# Substitutions in a minibinder against a Kitasatospora CdiI protein

Target, a CdiI immunity protein domain-containing protein from Kitasatospora: MGWTAWDIPGWHDDPRLREFYKNAFHPELIDDIGVYRAEARAEDDHAARLRVSLDYLLERRPASVKEWWSLTRYSFRSEDELYAYLQELHDHFYGGRAEAPIAP

Starting design, a 65-residue minibinder: GLSLPELAALIPIYKAIIQYLIARLDALDENGGDPEEYERVEAEYFAAMRIYRRLKRRYRALAAQ

Co-folded model of the target and the binder:
Amino acid sequence: MGWTAWDIPGWHDDPRLREFYKNAFHPELIDDIGVYRAEARAEDDHAARLRVSLDYLLERRPASVKEWWSLTRYSFRSEDELYAYLQELHDHFYGGRAEAPIAP
Amino acid sequence: GLSLPELAALIPIYKAIIQYLIARLDALDENGGDPEEYERVEAEYFAAMRIYRRLKRRYRALAAQ
């Protein structure tokens, strides 16, 4: 019970960041997560916060599978699976991965 | 095992079940619903999601041949 989305840097200040985490990973939408790449790469404050927030998640690995499910309604089988997916997403948004990661 | 057409038919059915269960969970959260009902619906979600993930994984494996 220790982590909530309120701990994500920028959560309080950026409604688009809140919408990203609440919607992009939802089972209804996660197969289309690649549509957010342009938003993530934009040269604006939101894109900067999105990158900082994803870096935070990958560095700290703060969310359990249950806490992530509470936020997004997508259940991963393990923390390793969750954070591998987030790393692939980071690579797609900011690195050399050409295709969006496939949700397990 | 299930064939590609059978998997293709089942995947959207389970996706719809999951979406329905999520809508119920969201409503219970928003309206302060019965915690026991929330737990029952939550268990149904995890069971359905387990099947949905397995169907998707099997479909991808067969389609990649």
């Amino acid at each position: 019970m220790g982590w909530t989305a309120w701990d994500i840097p920028g959560w309080h200040d950026d409604p688009r960041l809140r919408e990203f985490y609440k919607n992009a990973f939802h089972p209804e939408l996660i197969d289309d997560i690649g549509v957010y790449r342009a938003e993530a790469r934009a040269e604006d404050d939101h894109a900067a916060r999105l990158r900082v927030s994803l870096d935070y998640l990958l560095e700290r690995r703060p969310a359990s599978v249950k806490e992530w499910w509470s936020l997004t309604r997508y259940s991963f089988r393990s923390e390793d699976e969750l954070y591998a997916y987030l790393q692939e997403l980071h690579d797609h948004f900011y690195g050399g991965r050409a295709e969006a990661p496939i949700a397990p | 095992g299930l064939s590609l057409p059978e998997l293709a038919a089942l995947i959207p059915i389970y996706k719809a079940i999951i979406q329905y269960l999520i809508a119920r969970l969201d409503a219970l959260d928003e309206n302060g619903g019965d915690p026991e009902e929330y737990e029952r619906v939550e268990a149904e979600y995890f069971a359905a999601m387990r099947i949905y993930r397995r169907l998707k994984r099997r479909y991808r494996a067969l389609a990649a041949q």

The site on the target lay mostly in loops (His26, Pro27, Glu28, Asp31, Arg73 through Arg77, and Ile102 through Pro104), with Trp69 and Glu81 in helices. The binder faced it with two helices. All structures and outcomes here were computed, and none was measured.

Each mutant was made from the best design so far, the working design, and compared with it. Substituted residues always belong to the binder, and their contact partners to the target.

## 1. p.Glu42Arg

Glu42, in helix 2, packed on target Trp69. The substitution was computed to be unfavorable and was dropped. Arg42 still touched Trp69 but lay near the like-charged target Lys66. That placement may have been costly, though it did not rule out positive side chains in general.

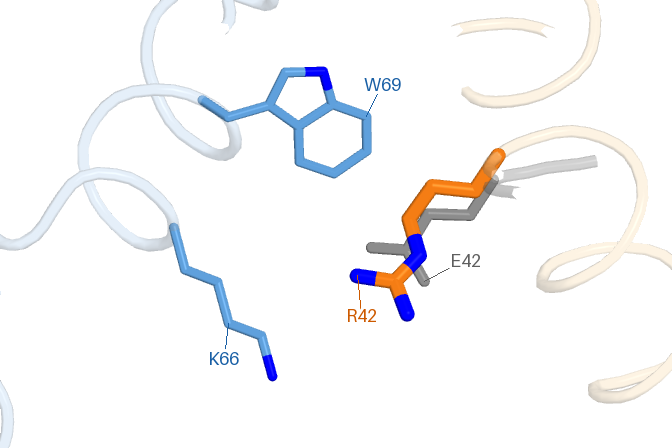
p.Glu42Arg beside target Lys66 and Trp69, with the old side chain gray, the new one orange and target residues blue. Dashes in these pictures mark polar contacts in a single prediction; the text counts only contacts that most of the models share.

## 2. p.Phe46Leu

Phe46, in helix 2, rested against target Trp69 and Ser75. The mutant was inferior by the score. Leu46 lost Trp69 and only grazed Ser75, suggesting that it lacked the necessary reach. A new salt bridge from binder Glu42 to target Lys66 did not compensate.

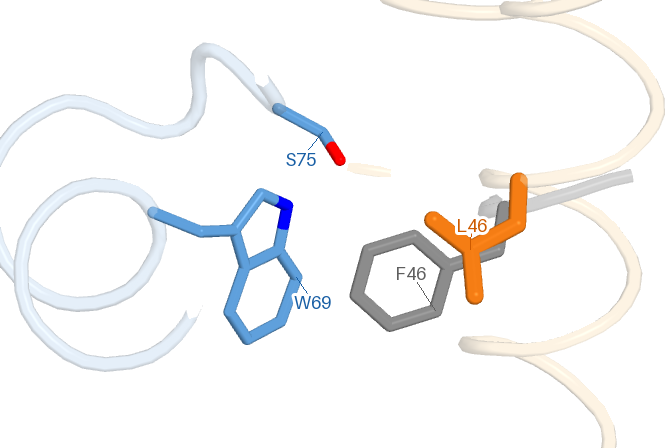
p.Phe46Leu with target Trp69 and Ser75.

## 3. p.Phe46Met

Methionine replaced the same ring against target Trp69 and Ser75. The score was essentially unchanged, and Phe46 stayed. Met46 kept both contacts, so a long, flexible nonpolar chain could apparently stand in for an aromatic one.

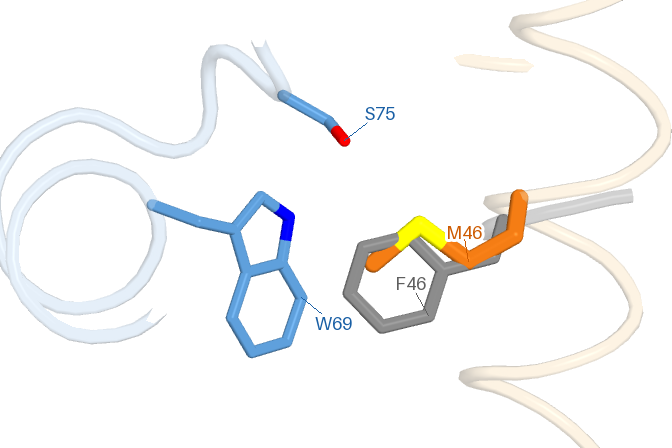
p.Phe46Met with target Trp69 and Ser75.

## 4. p.Asp29Glu + p.Glu42Lys + p.Arg57His

Asp29, in helix 1, formed a salt bridge with target Arg73. In helix 2, Glu42 touched Trp69 and Arg57 lay near the like-charged Arg77. The combination was computed to be favorable and became the working design.

Glu29 kept the bridge, Lys42 kept the packing, and His57 made no lasting contact. Relief of repulsion from Arg77 may have helped, but no substitution could be credited alone. Positive charge at 42 was evidently tolerable in this setting.

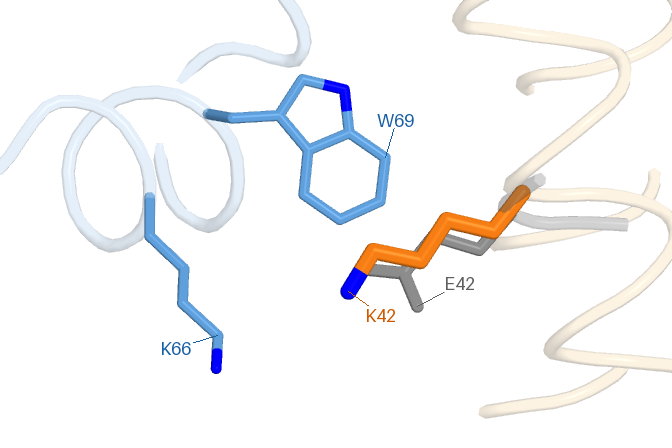
p.Glu42Lys with target Lys66 and Trp69.

## 5. p.Glu30Asp

Glu30, in helix 1, had no stable partner on the target. Shortening it was computed to be about neutral, and the change was not kept. Asp30 also stayed clear of the target, which probably explained the indifference.

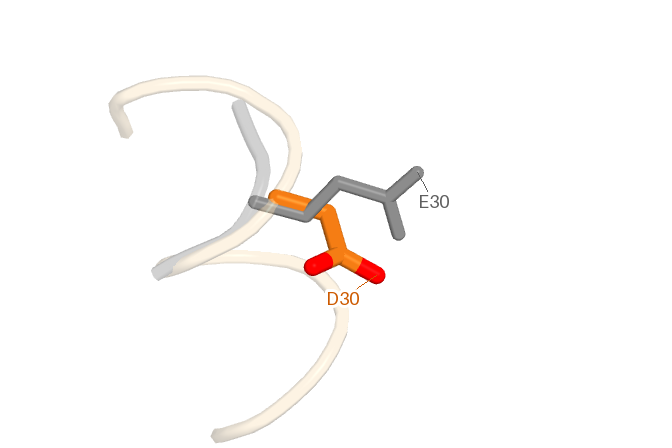
p.Glu30Asp, with no target residue near enough to draw.

## 6. p.Leu25Asn

Leu25, in helix 1, leaned on target Trp69. By the score, this mutant was far inferior. No reliable binding arrangement was predicted. A polar amide was probably a poor replacement for leucine against the broad indole ring.

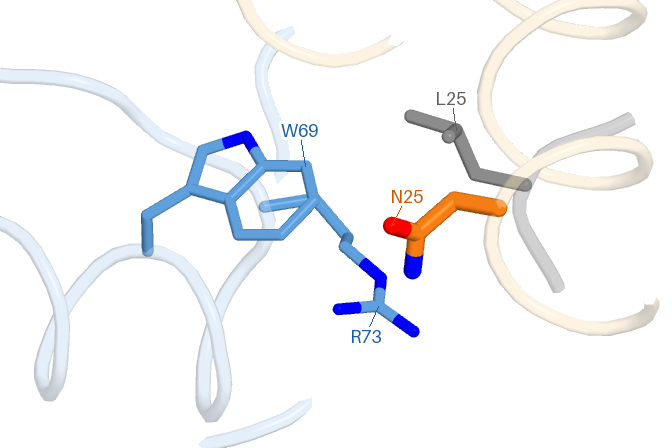
p.Leu25Asn with target Trp69 and Arg73.

## 7. p.Ile22His + p.Tyr38His + p.Arg60Ala

Ile22, in helix 1, nestled against target His26, Pro27 and Arg73. In helix 2, Tyr38 by now only brushed Trp69 and Arg73, while Arg60 packed on Ile102. The set was computed to be strongly unfavorable. The binder could not be placed with confidence. Lost packing at 22 or 60 was a plausible cause, but the effects were inseparable.

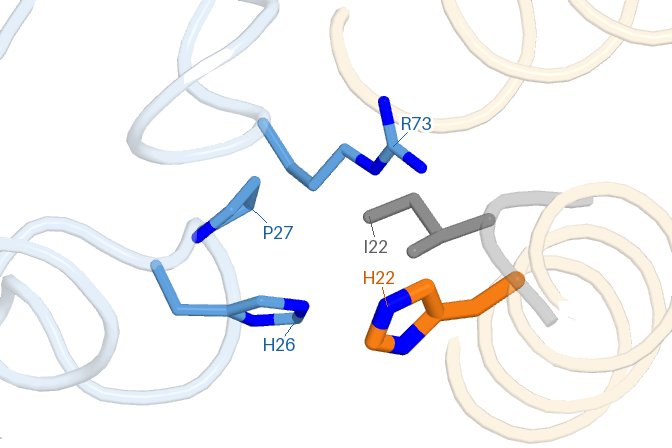
p.Ile22His with target His26, Pro27 and Arg73.

## 8. p.Lys15Glu + p.Glu29Met + p.Arg60Asp

Lys15, in helix 1, touched target Glu28 and hydrogen-bonded to its backbone. Glu29 paired with Arg73, and Arg60 lay on Ile102. The mutant proved far inferior by the score, and its position on the target was uncertain. Possible causes included placing an acid beside Glu28, removing a charged partner of Arg73, and shortening residue 60.

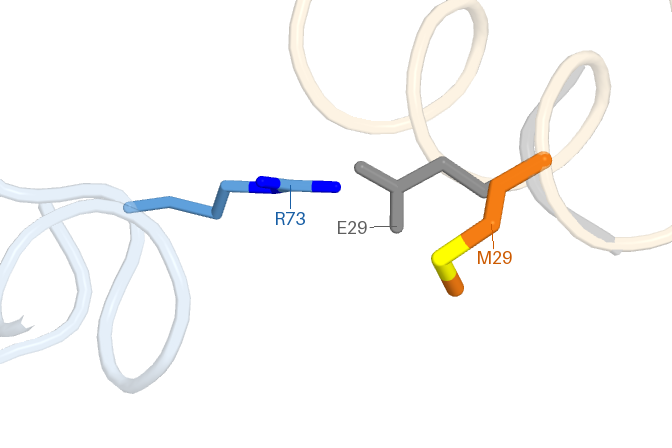
p.Glu29Met near target Arg73, with the mutant laid onto the earlier design's pose.

## 9. p.Asp26Tyr + p.Glu37Arg + p.Arg60Leu

Asp26, in helix 1, made a salt bridge to target Arg73. Glu37, in helix 2, had no lasting partner, and Arg60 contacted Ile102. Together the substitutions were computed to be highly unfavorable.

Tyr26 merely packed on Arg73, Arg37 remained unengaged, and Leu60 still reached Ile102. Binder Tyr52 and Lys56 gained hydrogen bonds to target Asp31 and the Ala103 backbone, respectively. The lost bridge or the missing arginine at 60 may have outweighed these gains.

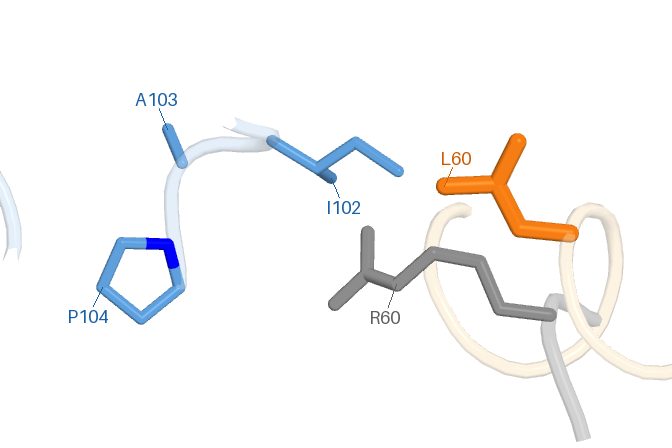
p.Arg60Leu with target Ile102, Ala103 and Pro104.

## 10. p.Phe46Asn

Asparagine replaced the ring that covered target Trp69 and Ser75. The result was markedly inferior by the score. Asn46 hardly reached Ser75, and binder Arg53 lost a hydrogen bond to that residue, although binder Tyr38 settled onto Trp69. Alongside the leucine and methionine mutants, this suggested a need for both reach and nonpolar surface.

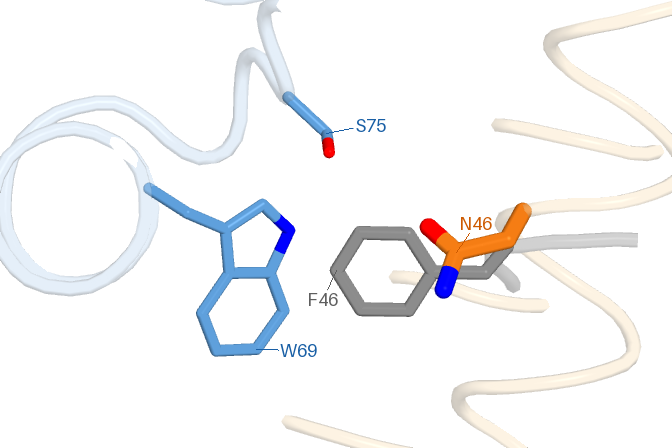
p.Phe46Asn with target Trp69 and Ser75.

## 11. p.Glu29Asp + p.Lys42His + p.Phe46Leu

Glu29 bridged to target Arg73, Lys42 lay on Trp69, and Phe46 contacted Trp69 and Ser75. This combination was computed to be unfavorable. Asp29 and His42 preserved their contacts, but Leu46 again only skimmed Ser75, and the hydrogen bond from binder Arg53 to Ser75 disappeared. Leu46 was the likeliest cause, having been unfavorable alone.

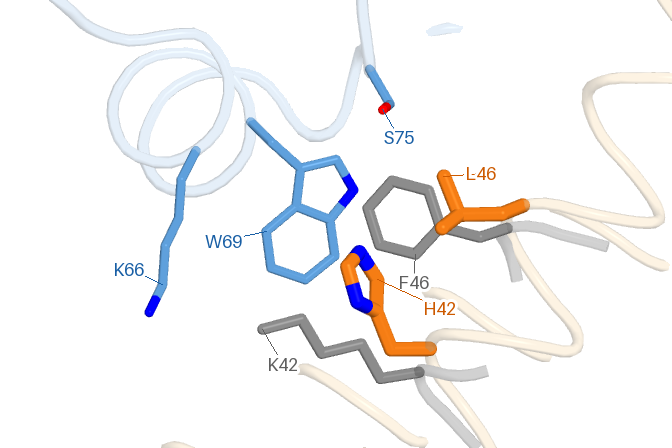
p.Phe46Leu and p.Lys42His with target Lys66, Trp69 and Ser75.

## 12. p.Asp26Ser

Asp26 was one of two binder acids paired with target Arg73. The serine mutant came out inferior by the score. Ser26 held no stable contact, and binder Arg53 lost its hydrogen bond to target Ser75. Glu29 alone apparently did not suffice as a partner for Arg73.

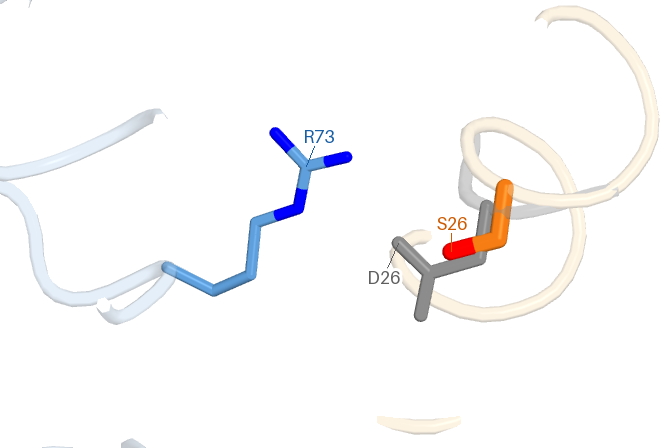
p.Asp26Ser with target Arg73.

## 13. p.Arg60Glu

Arg60, late in helix 2, packed against target Ile102. Reversing its charge was computed to be very unfavorable. Glu60 scarcely touched Ile102, though binder Arg53 gained a hydrogen bond to the target Pro104 backbone. Since leucine had kept the packing in another poor mutant, arginine may have offered both length and hydrogen-bond donors for nearby backbone carbonyls.

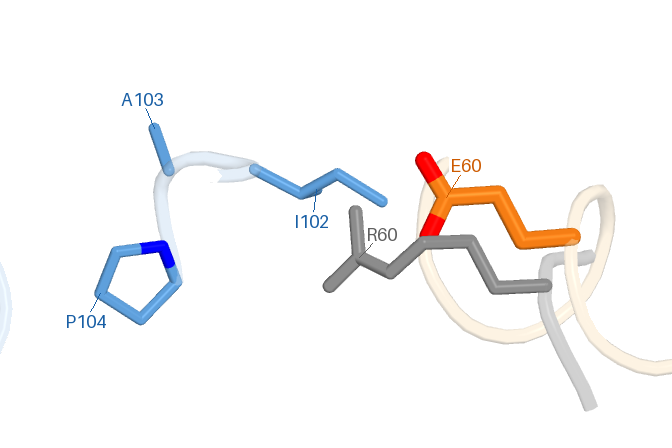
p.Arg60Glu with target Ile102, Ala103 and Pro104.

## 14. p.Ile18Leu

Ile18, in helix 1, rested on target Pro27. The mutant was superior by the score and became the working design.

Leu18 itself had no persistent contact. Binder Arg53 gained a salt bridge to target Glu81 and lost a hydrogen bond to Ser75. Binder Lys56 traded a bridge to target Asp31 for hydrogen bonds to Tyr74 and the Ala103 backbone, and binder Lys15 lost its hydrogen bond to the Glu28 backbone. The binder may have settled differently, but local contacts did not explain the gain.

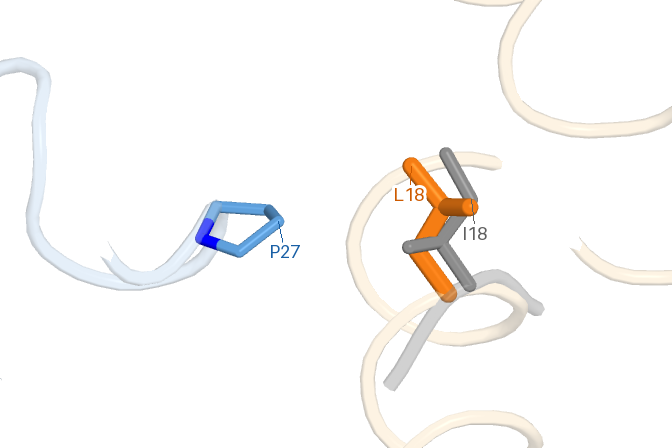
p.Ile18Leu with target Pro27.

## 15. p.Tyr45Leu

Tyr45, in helix 2, packed on target Trp69 and Ser75 and hydrogen-bonded to the backbone at Arg73 and Ser75. Leucine here was computed to be severely unfavorable, leaving no dependable model of the complex. Removing both ring and hydroxyl probably dismantled a central anchor.

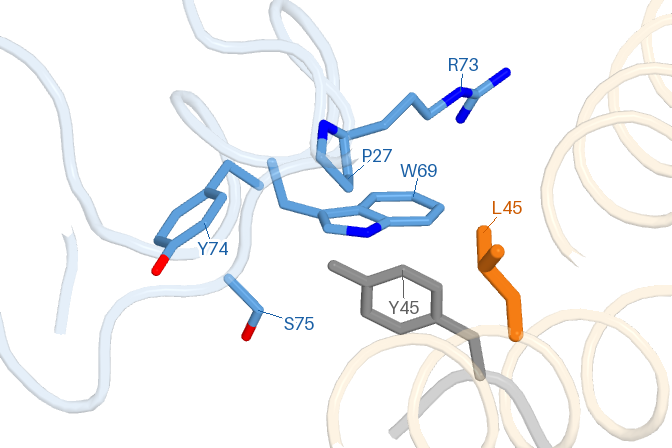
p.Tyr45Leu with target Pro27, Trp69, Arg73, Tyr74 and Ser75.

## 16. p.Gln19Arg + p.Phe46Glu + p.Met49Arg

Gln19, in helix 1, touched target Glu28. In helix 2, Phe46 lay on Trp69 and Ser75, and Met49 on Tyr74. The score showed this mutant to be far inferior, and no convincing placement emerged. Putting charges at two nonpolar packing positions was a likely cause, though none of the three substitutions was tested alone.

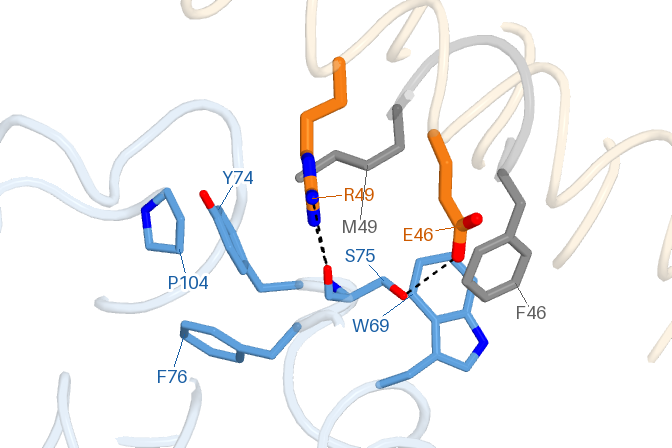
p.Met49Arg and p.Phe46Glu with target Trp69, Tyr74, Ser75, Phe76 and Pro104.

## 17. p.Gln19Leu

Gln19 packed only on target Glu28. Its replacement was computed to be favorable and was kept. Leu19 retained that contact and added target Pro27, whose nonpolar ring probably suited leucine better than an amide.

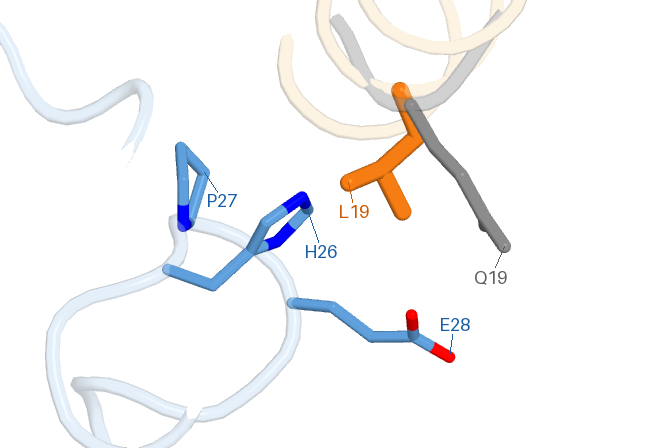
p.Gln19Leu with target His26, Pro27 and Glu28.

## The final design and what the target favors

The best design carried p.Ile18Leu + p.Gln19Leu + p.Asp29Glu + p.Glu42Lys + p.Arg57His. It was far superior to the start by the score, with a confidently predicted interface.

Final sequence: GLSLPELAALIPIYKAILLYLIARLDALEENGGDPEEYERVKAEYFAAMRIYRRLKHRYRALAAQ

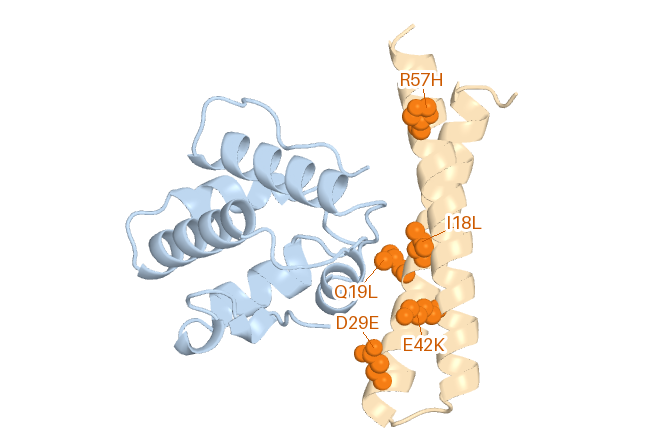
The final complex, with the target pale blue, the binder pale orange and side chains differing from the start as orange spheres.

The predictions favored nonpolar cover for target Trp69, from binder Leu25, Tyr45 and a long side chain at 46 (phenylalanine or methionine). Tyr45 also hydrogen-bonded to Trp69 and the adjoining loop backbone. Target Arg73 was best served by acids at binder positions 26 and 29, and target Pro27 by binder Leu19 and Ile22. Leucine was preferred at 18 without a direct contact.

Along helix 2, the favored model placed binder Met49 on target Tyr74, Arg53 with Glu81, and Lys56 with Tyr74 and the Ala103 and Pro104 backbone, although these positions were never varied alone. Binder Arg60 packed on target Ile102 and hydrogen-bonded to the Ala103 backbone.

The predictions argued against asparagine at 25, leucine at 45, short or polar residues at 46, arginine at 42, loss of the acid at 26, and replacement of Arg60, most clearly by glutamate.